The binder covered a largely helical surface of an XRE family transcriptional regulator from Verrucomicrobiales, where small and nonpolar side chains lay among many arginines and lysines. All structures and binding outcomes described here came from computation, and none was measured in an experiment.

Target sequence, possibly a single domain of the protein: MATRSLSKSFGGVVRAHRTKQNLTQEQVAERAGIHPTYVGMVERGERNCSLDIAAEIATALEVPLSQLVEEAEVSQRKKAIPVNRKGRQL

Starting binder, a 92-residue minibinder: QNRLPEFESDDEQIRFLVREMRKNPRLDGEDIRYVFEDIYAGEVELDRDLARELRWLARRFLRENRRNPSPETRRYRREIRRDLRLVERVLQ

This is the structural model for those sequences.
Amino acid sequence: MATRSLSKSFGGVVRAHRTKQNLTQEQVAERAGIHPTYVGMVERGERNCSLDIAAEIATALEVPLSQLVEEAEVSQRKKAIPVNRKGRQL
Amino acid sequence: QNRLPEFESDDEQIRFLVREMRKNPRLDGEDIRYVFEDIYAGEVELDRDLARELRWLARRFLRENRRNPSPETRRYRREIRRDLRLVERVLQ
């Protein structure tokens, strides 16, 4: 079974925590010290954020980075993306 | 506590987000638009149950932001009014 990229899954996890906590992208960005546009790109999986940025986002959400990554890996395994046998996405 | 449910699909995740937004004392037009963009991208099916939830969120947002909206909020109002028309067609 093929899996979704970790970056996309991580972005979805960030979005879910932010929404559950009633925070805007701007509020997360202010806490994390990054631009609100970058938060949006991370959430949509349009950017591979660095470990340092991921850690700043985790701090902003008050969720351990290890937990965000664990949740992202679980999501990645459960949300299969169709690929051919050569690993390319369809 | 602060752990997310284990979502088995993007559909489940998006429906979770919509339910959390209903609890939000201040609806964010950006987040409502975000869900509609997911629908337009095919990440979630707009069935009647989801349409009813989105209708409620959209109507609430429009009601709460009727007077003196900022330019950004006015843009979201225009976009969400269009989204609402789609939702209401599904529910007819």
């Amino acid at each position: 079974m093929a899996t979704r990229s970790l970056s996309k899954s991580f972005g979805g996890v960030v979005r879910a925590h932010r929404t559950k906590q009633n925070l805007t992208q701007e509020q997360v960005a202010e806490r994390a010290g990054i631009h609100p546009t970058y938060v949006g790109m991370v959430e949509r999986g349009e950017r591979n954020c660095s470990l340092d940025i991921a850690a700043e986002i985790a701090t902003a959400l008050e969720v351990p980075l290890s937990q965000l990554v664990e949740e992202a890996e679980v999501s990645q395994r459960k949300k299969a993306i169709p690929v051919n046998r050569k690993g390319r996405q369809l | 506590q602060n752990r997310l449910p284990e979502f088995e699909s993007d559909d489940e995740q998006i429906r979770f987000l919509v339910r959390e937004m209903r609890k939000n004392p201040r609806l964010d037009g950006e987040d409502i638009r975000y869900v509609f963009e997911d629908i337009y991208a095919g990440e979630v099916e707009l069935d009647r149950d989801l349409a009813r939830e989105l209708r409620w969120l959209a109507r609430r947002f429009l009601r709460e932001n009727r007077r003196n909206p900022s330019p950004e909020t006015r843009r979201y109002r225009r976009e969400i009014r269009r989204d609402l028309r789609l939702v209401e067609r599904v529910l007819q």

The binder's opening loop lay along target V13, A16, H17 and E71. Its first helix crossed the stretch from target G12 to K20, and its second faced target R15, R18 and R44. A script chose the replacements, all in the binder, and each design was compared with the current lead, initially the starting sequence.

## Design 1: D10E

The predicted effect of D10E on binding was negative. In the first helix, the longer glutamate kept the aspartate's salt bridges to target R4 and K79. Elsewhere, binder E30 gained a salt bridge to target R15 as binder D38 lost one, and binder Y34 left target R44. The local contacts did not explain the decline, and the replacement was dropped.

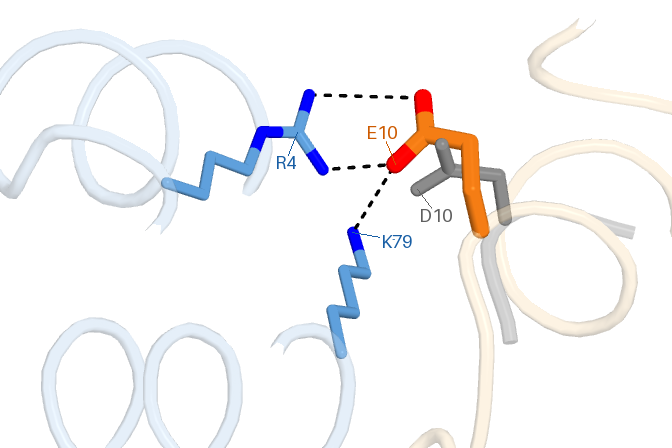
D10E is shown with target R4 and K79, with the old side chain in gray, the new one in orange and target residues in blue. Dashes in these pictures mark polar contacts in a single prediction; the text follows the consensus of the predictions, so the two can differ.

## Design 2: Q13L

Under Q13L, the computed affinity moved downward. The first-helix glutamine had rested against target G12 and hydrogen-bonded to its backbone and to target K79. Leucine, which has no polar side-chain group, only grazed target G12 and A16. Losing the hydrogen bonds without gaining a close fit probably accounted for the decline, and glutamine was kept.

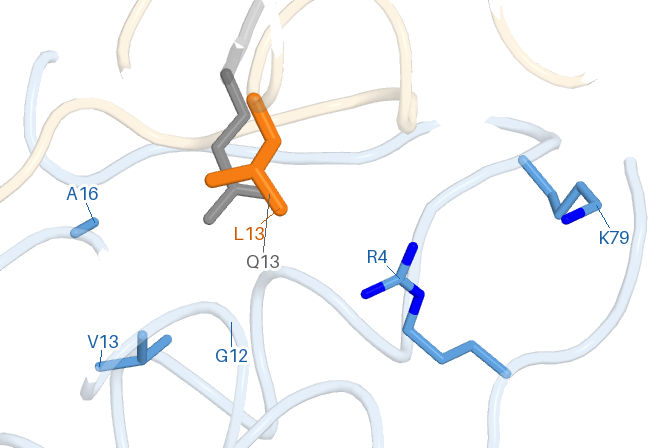
Q13L is shown with target G12, A16 and K79.

## Design 3: N2D

The N2D variant's predicted affinity for the target increased. In the opening loop, asparagine had made a backbone hydrogen bond to target Q67, whereas aspartate only brushed target H17, K20 and Q67. Farther away, binder Y34 gained a hydrogen bond to target E43. A negative charge near target K20 may have helped, but the contacts gave no clear explanation. This design became the current lead.

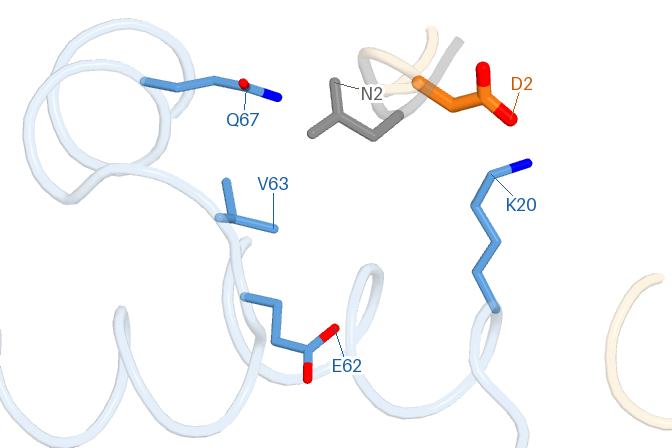
N2D is shown with target K20, E62, V63 and Q67.

## Design 4: Q1M, L17F, Y34F and Y40R

Modeling suggested that, upon Q1M, L17F, Y34F and Y40R, the binder lost much of its affinity. No reliable bound arrangement emerged. Binder Q1 and Y40 had made little or no steady contact, but L17 had lain against target R15, A16 and T19, and Y34 against target R15 and R44. Phenylalanine added bulk at 17 and removed the hydroxyl at 34, the likely partner of target E43. These effects could not be separated, and the set was discarded.

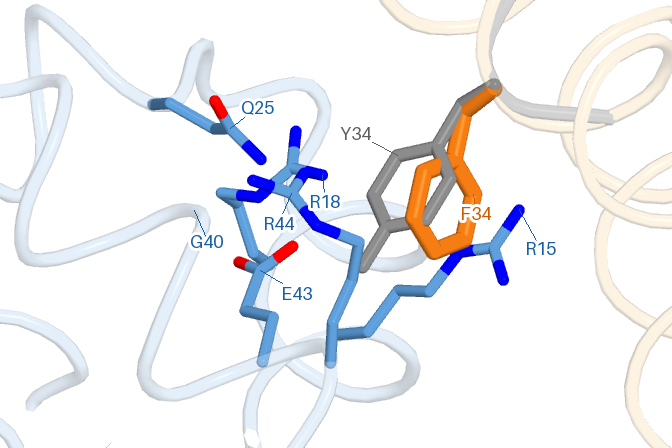
Y34F is shown laid onto the earlier design's pose, with target R15, E43 and R44.

## Design 5: D10E

With D10E, now alongside N2D, the predicted affinity fell sharply. The salt bridges to target R4 and K79 again survived. As before, binder E30 paired with target R15 while binder D38 lost that partner. Binder L17 also lost contact with target A16, and binder Y34 its hydrogen bond to target E43. The longer side chain may have disturbed the seating of the helices, and it was not kept.

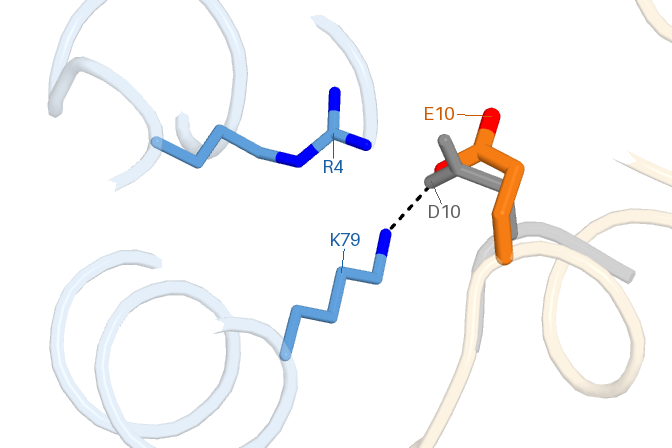
D10E is shown with target R4 and K79.

## Design 6: Q13Y

The likely effect of Q13Y was that binding got stronger. Tyrosine gave up the glutamine's hydrogen bond to target K79, but kept the one to the target G12 backbone and settled against target G12, I81 and P82. The binder shifted, bringing its D10 and I14 against target P82 and its F16 against target A16, while D10 lost its salt bridge to target K79.

Unlike leucine, tyrosine offered both a broad ring and a hydrogen-bonding group, which plausibly let it link the target's helix to the loop near the target's C-terminus. This design became the current lead.

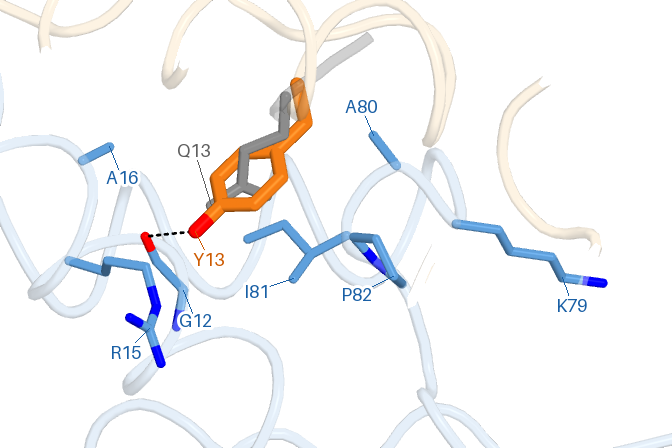
Q13Y is shown with target G12, K79, I81 and P82.

## Design 7: D10E

The computed effect of D10E on binding, with Y13 now present, was roughly neutral. Aspartate had paired with target R4 and touched target P82, whereas glutamate paired with target K79. Binder Y13 lost contact with target I81 and P82, and binder I14 with target P82. The new salt bridge may have offset these losses, and the current lead was retained.

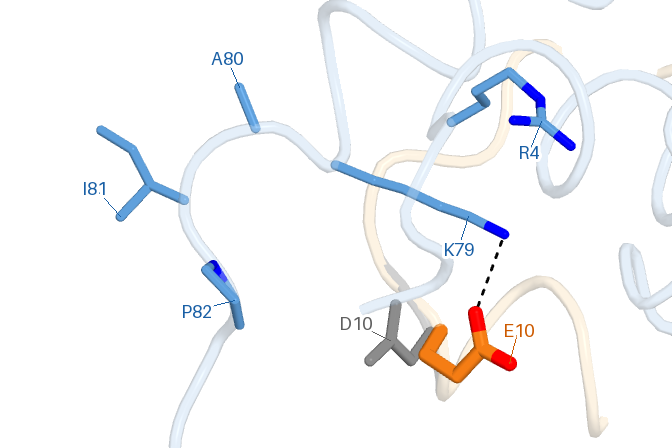
D10E is shown with target R4, K79, I81 and P82.

## Design 8: E30S

Under E30S, the modeled affinity moved downward. In the second helix, glutamate had formed salt bridges to target R15 and R44 and a hydrogen bond to target Q25. The short, uncharged serine held no lasting contact, and binder D28 also lost its bonds to target R18 and Q25. The polar network apparently outweighed any repulsion between the glutamate and nearby target E43, and E30 stayed.

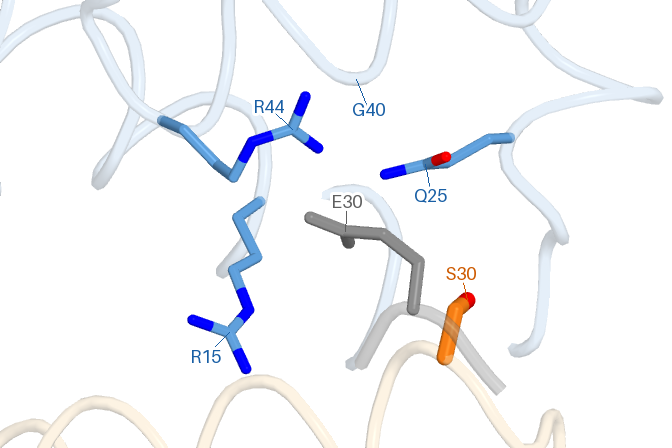
E30S is shown with target R15, Q25 and R44.

## Design 9: E72Q

The E72Q variant's predicted affinity was essentially maintained. Neither glutamate nor glutamine at this fourth-helix position made steady contact with the target, which probably explained why the charge mattered little. The current lead was unchanged.

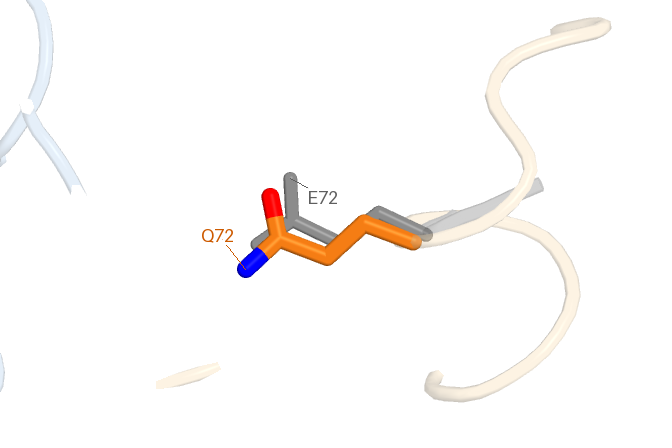
E72Q is shown, with no target residue close enough to be drawn.

## Design 10: L17E

Modeling suggested that, upon L17E, the binder lost a great deal of affinity. The first-helix leucine had fitted against target R15 and A16, and the variant could not be placed on the target with confidence. Despite the nearby arginine, the site seemed to call for a nonpolar fit, perhaps because burying a carboxylate beside alanine is costly. The replacement was rejected.

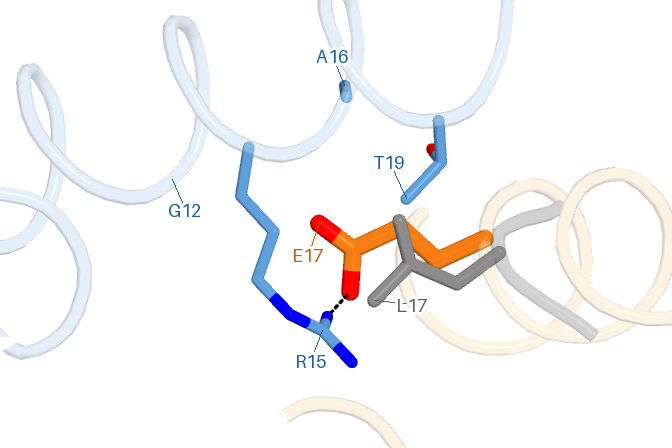
L17E is shown with target G12, R15, A16 and T19.

## Design 11: L17F

With L17F, the computed affinity fell steeply, and again no dependable complex was obtained. Phenylalanine preserved the nonpolar character, but its larger, rigid ring may not have fitted against target R15 and A16. This replacement alone could have accounted for the outcome of design 4, although it did not clear the others made there. Leucine was kept.

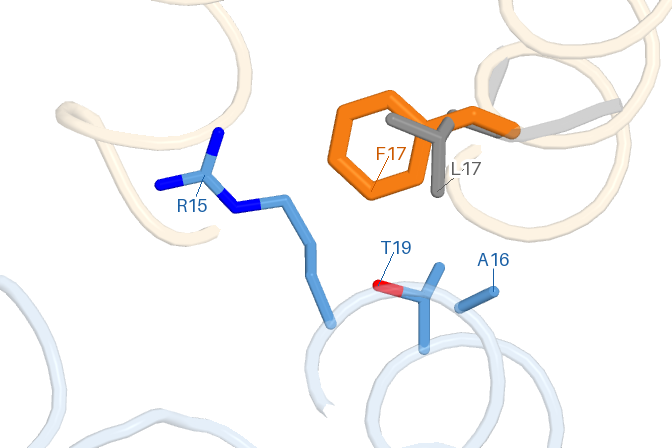
L17F is shown with target R15, A16 and T19.

## Design 12: R3N, F16V, D28Q and L86V

The likely effect of R3N, F16V, D28Q and L86V together was that binding got much weaker. The variant had no well-defined position on the target. The replacements removed the charges that had paired binder R3 with target E70 and binder D28 with target R18. They also shrank binder F16, which had covered target A16 and K20, and binder L86, which had touched target L90. No single cause could be assigned, and none was carried forward.

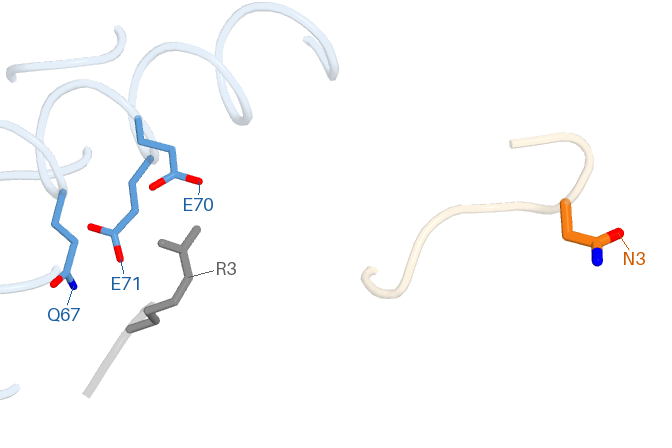
R3N is shown laid onto the earlier design's pose, with target Q67, E70 and E71.

## Design 13: E37Q

The predicted effect of E37Q on binding was negative. The second-helix glutamate had formed a salt bridge to target R44, whereas glutamine made only glancing contact with target N84. Binder Y34 also lost contact with target R44. Because the two side chains are similar in size, the missing charge was the probable cause, and E37 was retained.

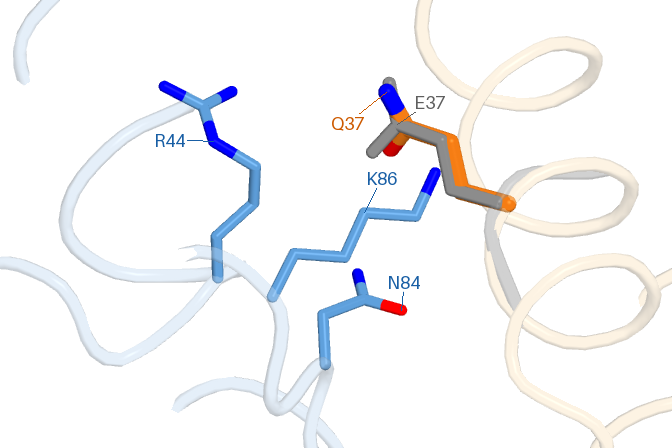
E37Q is shown with target R44, N84 and K86.

## Design 14: F16Y, L17Y, Y34R and E43A

Under F16Y, L17Y, Y34R and E43A, the computed affinity moved far downward. No credible binding arrangement was found. Tyrosine at 17 introduced a ring where phenylalanine had already fared poorly, and arginine at 34 put a positive charge where tyrosine had lain against target R15 and R44. Binder F16 gained a hydroxyl near target A16, while binder E43 had only skimmed target P82 and N84. The individual contributions remained unresolved, and the set was dropped.

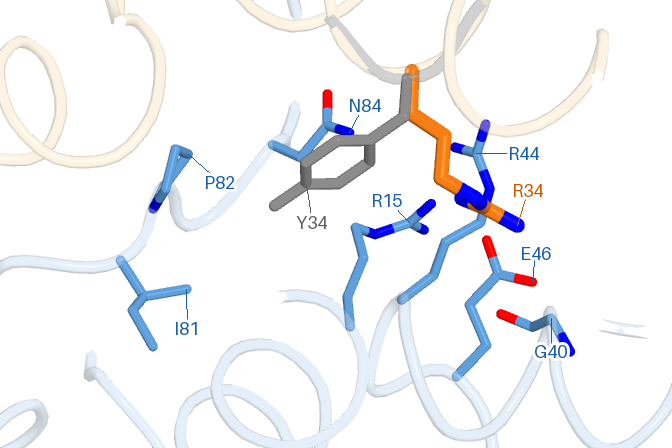
Y34R is shown laid onto the earlier design's pose, with target R15 and R44.

## Design 15: L86F

The L86F variant's predicted affinity decreased. In the fourth helix, leucine had touched target L90, the last residue of that chain, and phenylalanine kept no steady contact. The ring may have fitted this peripheral site less well, though the evidence for a cause was thin. Leucine stayed.

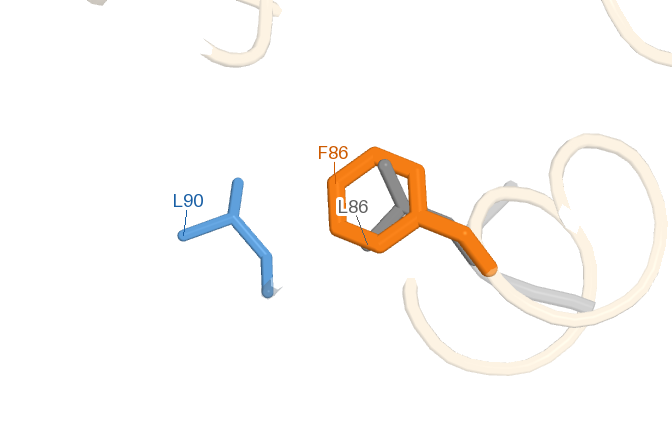
L86F is shown with target L90.

## Design 16: E20K

Modeling suggested that, upon E20K, the binder lost substantial affinity. Lysine lay against target T19 and K20, as the first-helix glutamate had, but the charge reversal probably brought repulsion from target K20 and the surrounding basic surface. Binder D28 also lost its salt bridge to target R18, binder M21 left target T19, and binder E8 left target K78. The replacement was discarded.

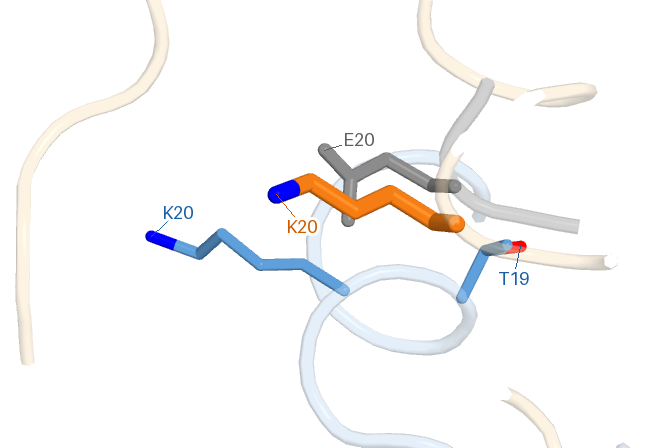
E20K is shown with target T19 and K20.

## Design 17: L17A

With L17A, the modeled affinity fell markedly, and the binder's placement became uncertain. Alanine was presumably too short to fill the space that leucine had occupied against target R15 and A16. Taken with the glutamate and phenylalanine variants, this suggested a need for both nonpolar character and the right size. The current lead stood.

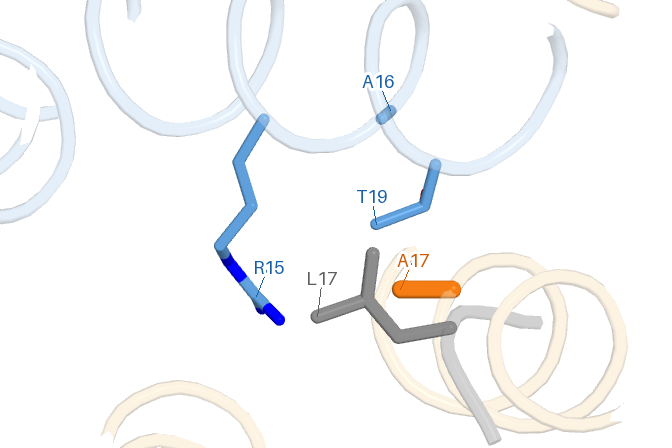
L17A is shown with target R15, A16 and T19.

## Design 18: D10E, D38Y, A41E and E72Q

The likely effect of D10E, D38Y, A41E and E72Q together was that binding got stronger. Binder E10 kept the aspartate's contacts with target R4 and P82 and added a salt bridge to target R85. In the second helix, Y38 traded the aspartate's hydrogen bond to target N84 for one to target K8, and lay against target V83 as well as P82. Binder E41 hydrogen-bonded to target N84, where alanine had only brushed target K86 to R88. Binder Q72 remained off the interface.

Binder E43 also came against target R85, although binder D28 lost its salt bridge to target R18. A broader hold on the target's C-terminal loop plausibly explained the gain. D10E and E72Q had each been about neutral alone in this background, but no single replacement could be credited. All four were carried forward.

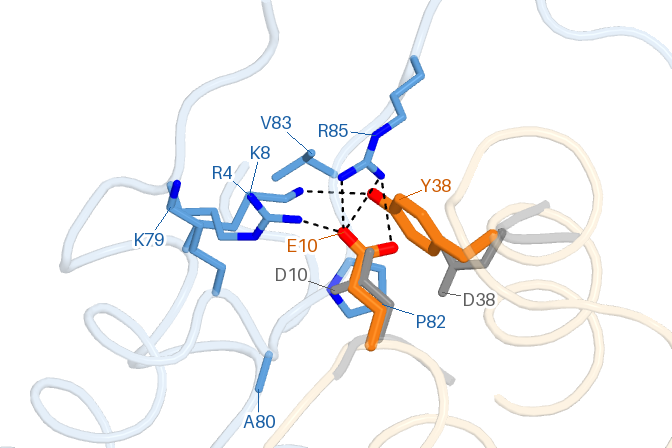
D10E and D38Y are shown with target R4, K8, P82, V83 and R85.

## The final design

Design 18 was the best overall, carrying N2D, D10E, Q13Y, D38Y, A41E and E72Q. Its interface was modeled with confidence, and it was predicted to bind far better than the starting binder.

Final sequence: QDRLPEFESEDEYIRFLVREMRKNPRLDGEDIRYVFEYIYEGEVELDRDLARELRWLARRFLRENRRNPSPQTRRYRREIRRDLRLVERVLQ

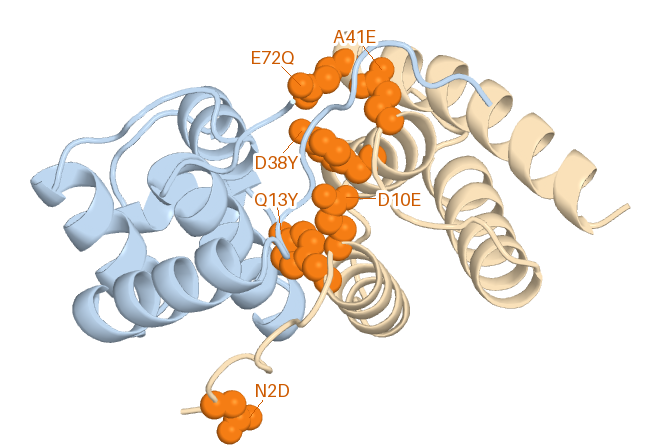
The whole final complex is shown with the target in pale blue, the binder in pale orange and the side chains that differ from the start as orange spheres.

## What the predictions favored

At the center of the interface, the predictions favored leucine at binder position 17, against target R15 and A16, and tyrosine at 13, linking target G12 to I81 and P82. Binder L4, F16 and Y34 supplied further nonpolar contact, although none was tested alone.

Around this core, the predictions favored acidic side chains facing the basic target: binder E20 beside target K20, E30 with target R15 and R44, and E37 with target R44. Aspartate was preferred to asparagine at binder position 2, for unclear reasons. Binder E10, Y38 and E41 were favored as a group along target P82 to R85, but E10 alone was neutral or harmful, depending on the background.

The changes to avoid, by these predictions, were a charged, aromatic or very small residue at binder position 17, leucine at 13, a positive charge at 20, loss of the negative charge at 30 or 37, and phenylalanine at 86.